Nanobody substitutions against a DUF2505 family protein

Target, a DUF2505 family protein or one domain of it: MKIPSITFKAPEPELKVIKSVTVYISEKHSEMIIAPISKEPKDSYHYEQKDCEIIDLTSSTEIIGEAIKRNFNKFDIKEKKEGMGKKSDWPALKVSKEKSGRGFEEKYRRISIRGITDRNSTLKIETVMNLPIGIELTSTISAHCEPSELGNRILKIYRSEITERK

Starting nanobody, numbered sequentially along the chain: QVQLQESGGGLVQAGGSLRLSCAASGSILRFWYMGWYRQAPGKQRELVAVIELSLINYADSVKGRFTISRDNAKNTVYLQMDSLRPEDTAVYYCNAGNGHYYGGGYWGQGTQVTVSS

Backbone model:
Amino acid sequence: MKIPSITFKAPEPELKVIKSVTVYISEKHSEMIIAPISKEPKDSYHYEQKDCEIIDLTSSTEIIGEAIKRNFNKFDIKEKKEGMGKKSDWPALKVSKEKSGRGFEEKYRRISIRGITDRNSTLKIETVMNLPIGIELTSTISAHCEPSELGNRILKIYRSEITERK
Amino acid sequence: QVQLQESGGGLVQAGGSLRLSCAASGSILRFWYMGWYRQAPGKQRELVAVIELSLINYADSVKGRFTISRDNAKNTVYLQMDSLRPEDTAVYYCNAGNGHYYGGGYWGQGTQVTVSS
């Protein structure tokens, strides 16, 4: 009889994949939409899950940060069903106060929160702005930060678009 | 009104290198994603490489041989293709967009890459 060798060693890493979550912010509509993300198992595509969370933008930074962490942790690897992730299937748009993709993109600023490595212990927060010039904004934060720190950071990134520097 | 213009394709022997470029012009100064697809005769178009903000991903078949990069000041994406093989023969298409789905947005007209043995 062969007895397996079982020892208490450091846990093996989980399946290594960079996780992400997408956040949409509209000052006009005073809301944040948080879209959990799925990855296709066999290609590089990420797509939004159907059940986005909506938060009033006047909420405390703790509430915002908790919601973002909660939805980041919903990241999974899942085969995309027909119709999902296509032009006509945009979960964040469907729960938004806009009726068209162009209106949604105009009124809501998209922010990406993504692991830097497949261990996801440090997160990179990024956005793109095209007015008055093309600008990419980036910030990093520990995945283990307090929720209020994350909420504050997201709002600072959203609000730091004021003017172009000379 | 966005135009994508590819360049750098051509005929090359196996083991050789090519560098593709795709310059974007028009009203969009920064794209959420830019990338390269390819389509071989009789095959479906497939993703080769993509830059989404700071995230870079490659198809398994090109990983280690191809390098995608971009120059935001020129609104241009590049594909450095090394150690080319005959199976890399295809029309290569530039793709860029700000939408929520990959492979949407804007497309170039394509540039032919032919790798001879």

All structures and outcomes here come from computer prediction, and none has been measured by experiment.

1. The binder substitutions L53->A in CDR2 and G99->D and Y102->H in CDR3 are together disfavored by the calculation relative to the starting design. A53 keeps little of the leucine's contact with target E126. D99 gives up a backbone hydrogen bond to target R110 and lies near the like charge of E48, while H102 moves from target Y45 and H46 to E48, K87 and W90. Lost packing and charge repulsion are both plausible costs. The starting design remains the incumbent.

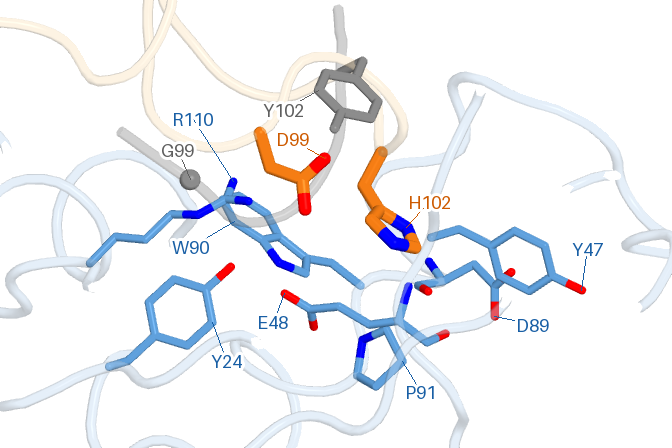
Y102->H and G99->D near target E48, W90 and R110, with the old binder laid onto the new pose, old side chains in gray, new ones in orange and target residues in blue. In every panel, a dashed line is a polar contact in that particular model; the text follows the consensus of the predictions, so the two can differ.

2. L53->F alone is disfavored. The ring reaches further along the target strand, covering T127 and V128 as well as E126, but neighboring binder S54 loses a hydrogen bond to E126. The extra bulk may come at the expense of polar geometry next door.

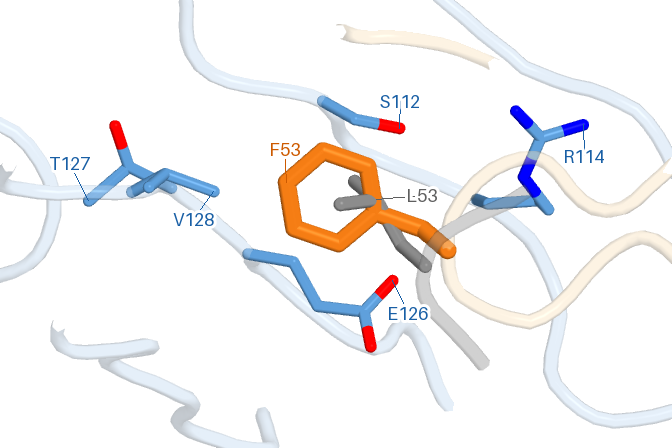
L53->F beside target E126, T127 and V128.

3. With I28->T in CDR1, the calculation is indifferent. The isoleucine only grazes target N130, and the threonine only grazes P132. Binder L29 also loses its hold on target I133 and G134 with no evident net cost, suggesting that this edge of the interface is adaptable. The incumbent stays.

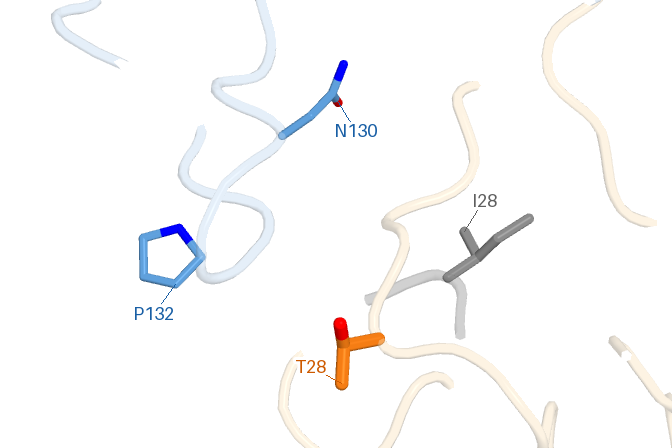
I28->T with target N130 and P132.

4. The calculation disfavors W32->P in CDR1. The tryptophan lies across target strand residues R110, I111, S112 and V128, whereas proline makes only faint contact with R110. The binder shifts, and new salt bridges from its R30 to target E136 and its E52 to target R110 do not make up the difference. The broad indole ring appears to help seat the binder on the sheet.

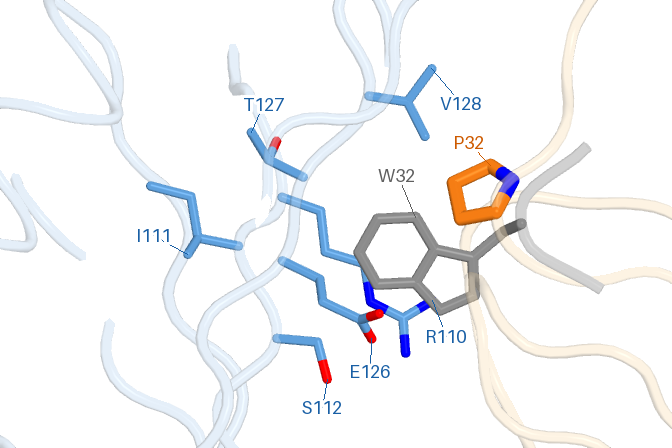
W32->P with target R110, I111, S112 and V128.

5. L55->M in CDR2, paired with G99->R, leaves the outcome about level. Methionine preserves the leucine's packing against target R114 and adds H46. R99 retains the hydrogen bond to target R110, which uses the binder's backbone and so need not depend on the side chain. Position 99 evidently has room for a large residue, but neither substitution is carried forward.

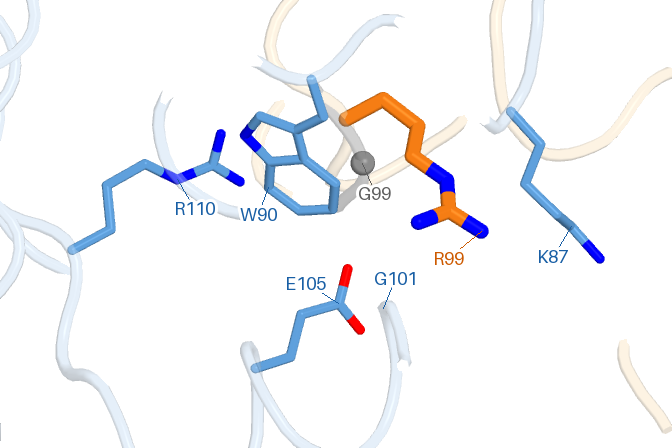
G99->R near target K87, W90 and R110.

6. The variant carrying L29->Y in CDR1 and E52->Y in CDR2 is disfavored. Y29 hardly meets target N130, where the leucine made a backbone hydrogen bond and also rested on I133 and G134. Y52 exchanges a salt bridge with target R114 for a hydrogen bond to R110, and binder L55 comes away from R114. Since variant 3 tolerates similar losses at L29, the R114 contacts are the likelier cost, though neither substitution is tested alone.

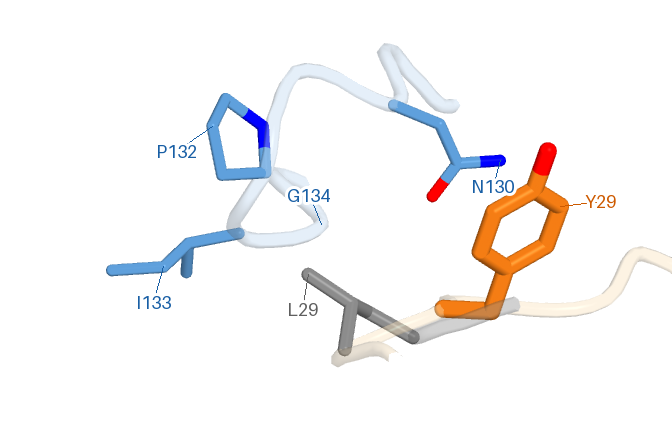
L29->Y beside target N130, I133 and G134.

7. G99->N, H100->K and Y101->V, consecutive substitutions in CDR3, are strongly disfavored. The prediction gives no reliable placement, so the new contacts cannot be read. In the incumbent, H100 hydrogen bonds to the backbone of target K86 and D89 and lies against K87 and W90, while Y101 rests on K86 and K87. Adding a positive charge near these lysines while removing aromatic surface could be responsible.

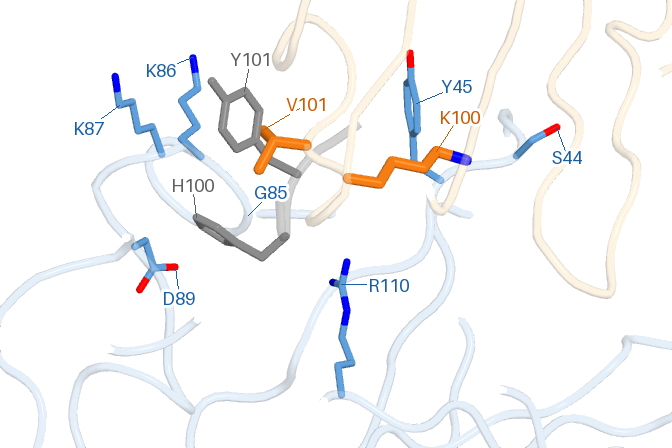
H100->K and Y101->V near target K86, K87 and D89, with the variant laid onto the earlier design's pose.

8. Combining W32->E with H100->P is strongly disfavored by the calculation, and the binder's position is again uncertain. Glutamate removes the ring that covered target R110 to S112 and V128. Proline removes the histidine side chain, restricts the CDR3 backbone and has no amide hydrogen to donate. The damage cannot be divided between the two.

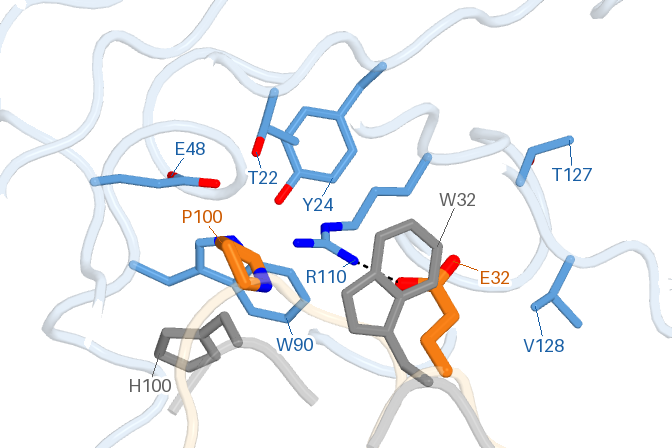
H100->P and W32->E with target E48, W90, R110 and V128.

9. L53->A on its own is strongly disfavored. Alanine is too short to keep much contact with target E126, and the binder moves: its W32 leaves target I111, and its N98 and H100 lose hydrogen bonds to target R110 and D89. The leucine may act as a spacer that positions the other loops. The contacts do not explain why variant 1, which includes this substitution, suffers less.

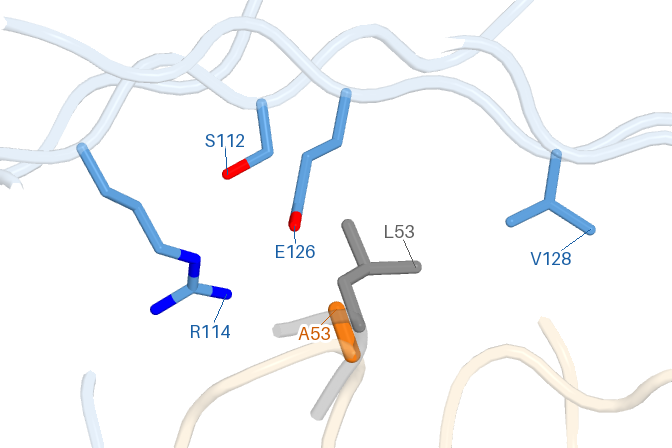
L53->A near target S112, E126 and V128.

10. The calculation strongly disfavors the set L55->S, H100->Y and Y102->E. Serine retains little contact with target R114. Y100 settles against target I37, H46, Y47 and R110, and E102 abandons target Y45 and H46 for a salt bridge with K80. The binder shifts, and its L29 and R30 lose their backbone hydrogen bonds to target N130. The new contacts seem a poor exchange for the original seating.

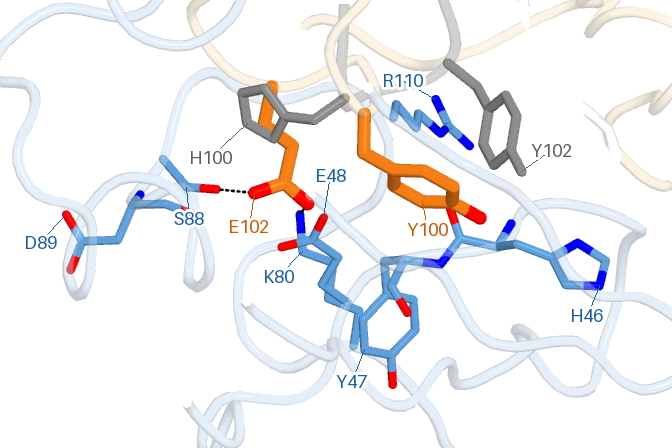
H100->Y and Y102->E with target H46, Y47, K80 and R110.

11. R30->L in CDR1 is neither favored nor disfavored. Leucine keeps the backbone hydrogen bond to target N130 and the packing on G134, and touches I135 in place of V128. The arginine's charge therefore looks dispensable here. The starting design is still the incumbent.

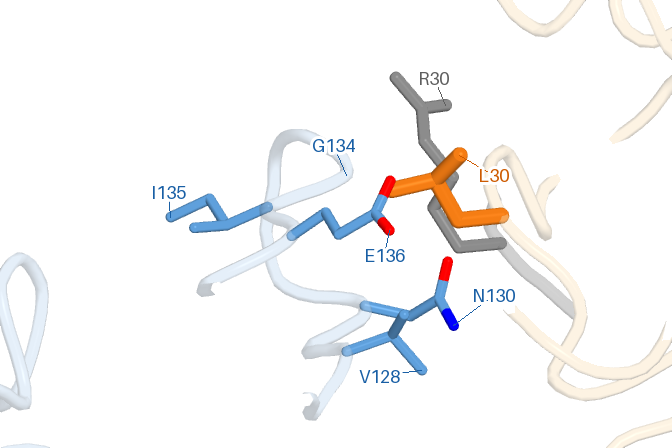
R30->L beside target V128, N130, G134 and I135.

12. N57->K in CDR2 together with Y101->T is disfavored. K57 moves from target S44 to Y45 and M84. T101 only brushes target G85, where the tyrosine lay against K86 and K87. The salt bridge from binder E52 to target R114 also disappears. A small residue at 101 may leave too much surface uncovered, but the lysine could equally be the cause.

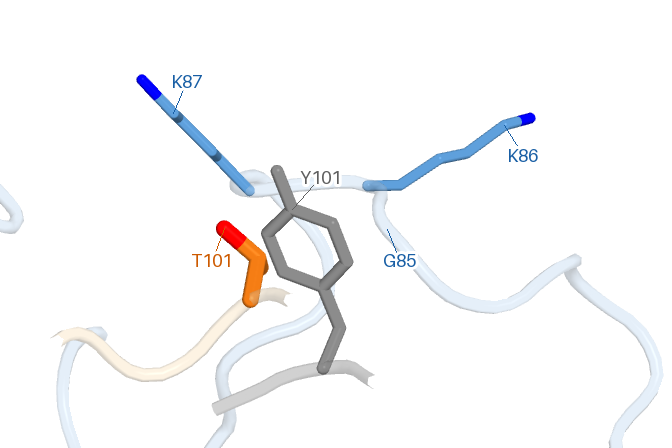
Y101->T with target G85, K86 and K87.

13. N57->Q makes no appreciable difference to the calculation. The longer amide still sits against target S44 and now hydrogen bonds to its backbone. A bond to an exposed loop may gain little over one to water, and the substitution is not kept.

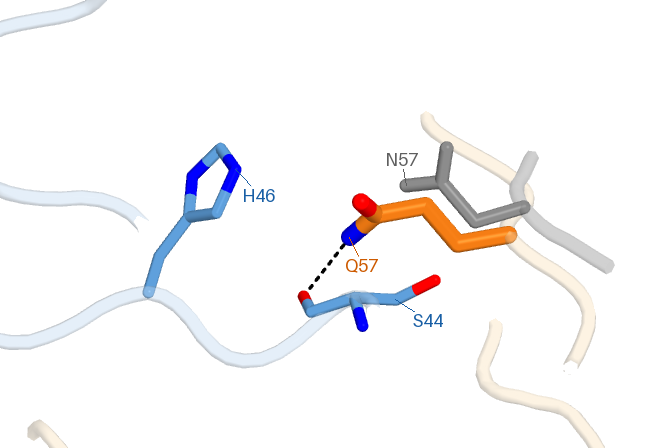
N57->Q near target S44 and H46.

14. N57->D, G99->W and Y101->K are together favored by the calculation. D57 stays against target S44. W99 lays a large ring on target G85, K86, K87 and W90, taking over surface that binder H100 and Y101 had covered. H100 now hydrogen bonds to the backbone of target E48, and K101 moves to target Y45, Y47 and K80, despite sharing the charge of the last. CDR1 loses its backbone bonds to target N130. The tryptophan's packing is an appealing explanation, but no variant isolates it. This variant becomes the incumbent, with all three substitutions.

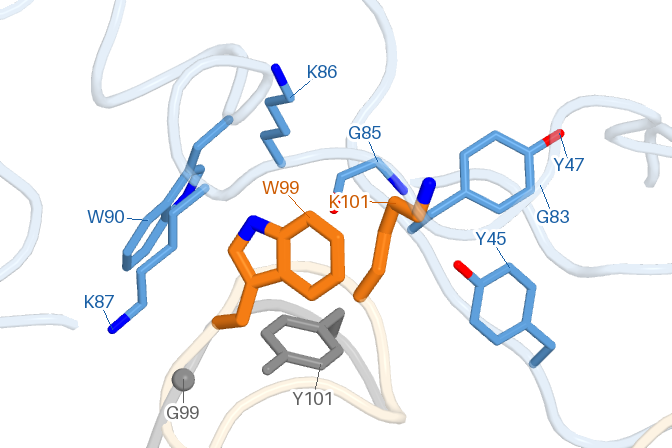
Y101->K and G99->W among target Y45, Y47, K86, K87 and W90.

15. On this background, L53->V is strongly disfavored. The leucine packs against target E126, and with valine no dependable complex is predicted. Valine is also hydrophobic, but it is shorter and branches nearer the backbone. Taken with the alanine and phenylalanine results, this suggests that position 53 needs leucine's particular length and shape.

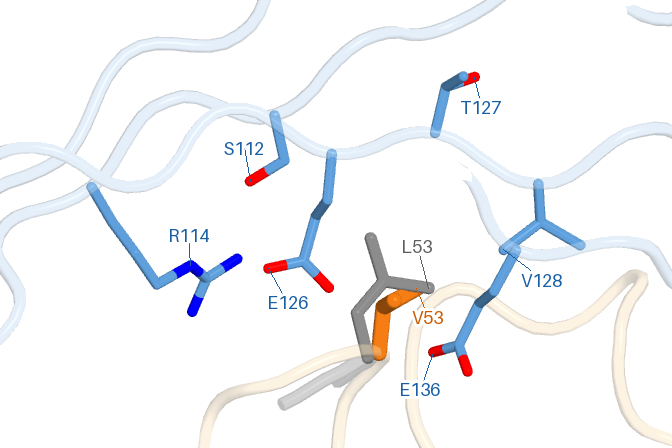
L53->V near target R114, E126 and V128.

16. The calculation strongly favors H100->G. In the incumbent, the histidine hydrogen bonds to the backbone of target E48 and packs against E48, W90 and P91. Glycine gives up that packing and pairs with E48 backbone to backbone. Binder Y102 gains a similar bond with target H46, W99 gains a backbone bond to target R110, and A59 reaches target D43. Glycine's small size and flexibility probably let CDR3 lie along the target's H46 to E48 strand, which would also fit the poor showing of variants with lysine, proline or tyrosine here. G100 joins the incumbent.

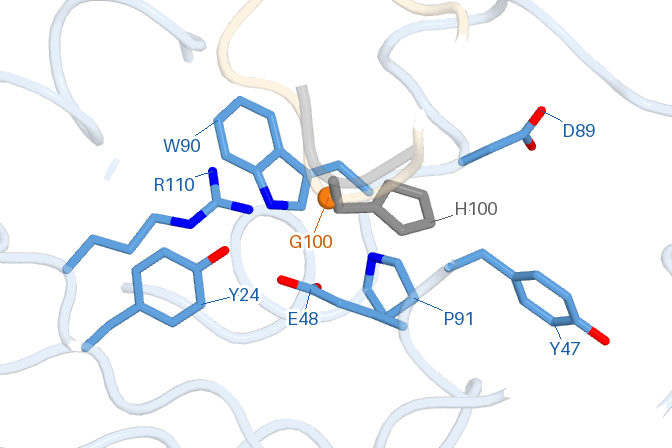
H100->G beside target Y47, E48, W90 and P91.

17. I28->N with K101->F is favored. Position 28 has no lasting target contact before or after. In the incumbent, K101 packs on target Y47 and M84, hydrogen bonds to the backbone of G83 and forms a salt bridge with D89, but lies close to positively charged K80. F101 trades those polar interactions for packing against target Y47, G85, D89 and W90, and binder R30 gains a hydrogen bond to the backbone of target M129. An uncharged ring among aromatic neighbors is the likelier source of the gain, although it is not tested alone. Both substitutions are kept.

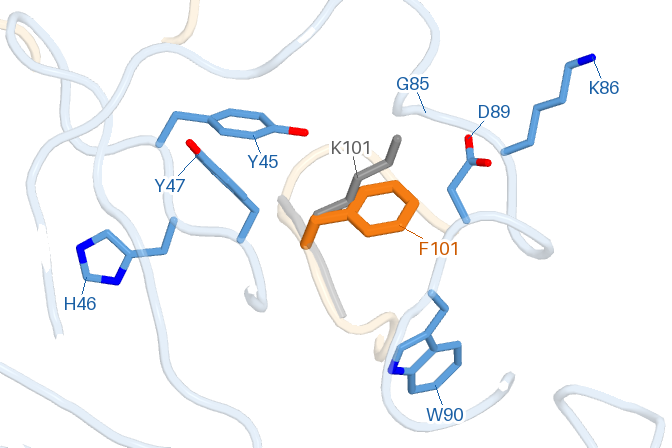
K101->F among target Y47, G85, D89 and W90.

Variant 17 is the best design overall, strongly favored over the start and with a confidently predicted interface. Its net substitutions are I28->N, N57->D, G99->W, H100->G and Y101->F.

Final sequence: QVQLQESGGGLVQAGGSLRLSCAASGSNLRFWYMGWYRQAPGKQRELVAVIELSLIDYADSVKGRFTISRDNAKNTVYLQMDSLRPEDTAVYYCNAGNWGFYGGGYWGQGTQVTVSS

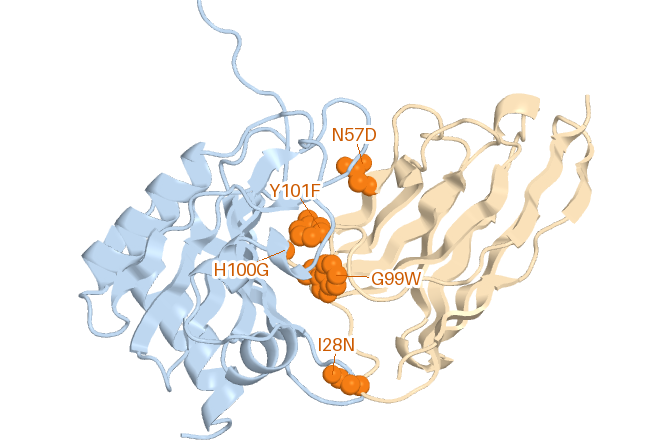
The final complex, with the target in pale blue, the binder in pale orange and side chains that differ from the start as orange spheres.

Against this target, the predictions favor a CDR3 that pairs its backbone with the H46 to E48 strand and places rings on either side of a glycine. Binder G100 has the clearest support as a single substitution, in a background containing W99. That tryptophan covers target K86, K87 and W90, F101 meets target Y47 and W90, and Y102 lies along target S44 to H46. The evidence for these aromatic residues comes from combined substitutions.

On the target's sheet, the predictions favor keeping binder W32 across R110 to S112 and V128, and specifically leucine at binder position 53 against E126. Nearby, binder S54 hydrogen bonds to target K124 and E126, while acidic E52 and hydrophobic L55 engage target R114. Binder positions 28 and 30 appear more forgiving, and position 57 accommodates asparagine, glutamine or aspartate beside target S44.

The changes to avoid, according to the calculation, are shrinking or enlarging L53 and removing the ring of W32. With less certainty, because they occur only in combinations, the predictions also argue against an acid at 99 near target E48, lysine, proline or tyrosine at 100, a small branched residue at 101, and giving up the contacts with target R114.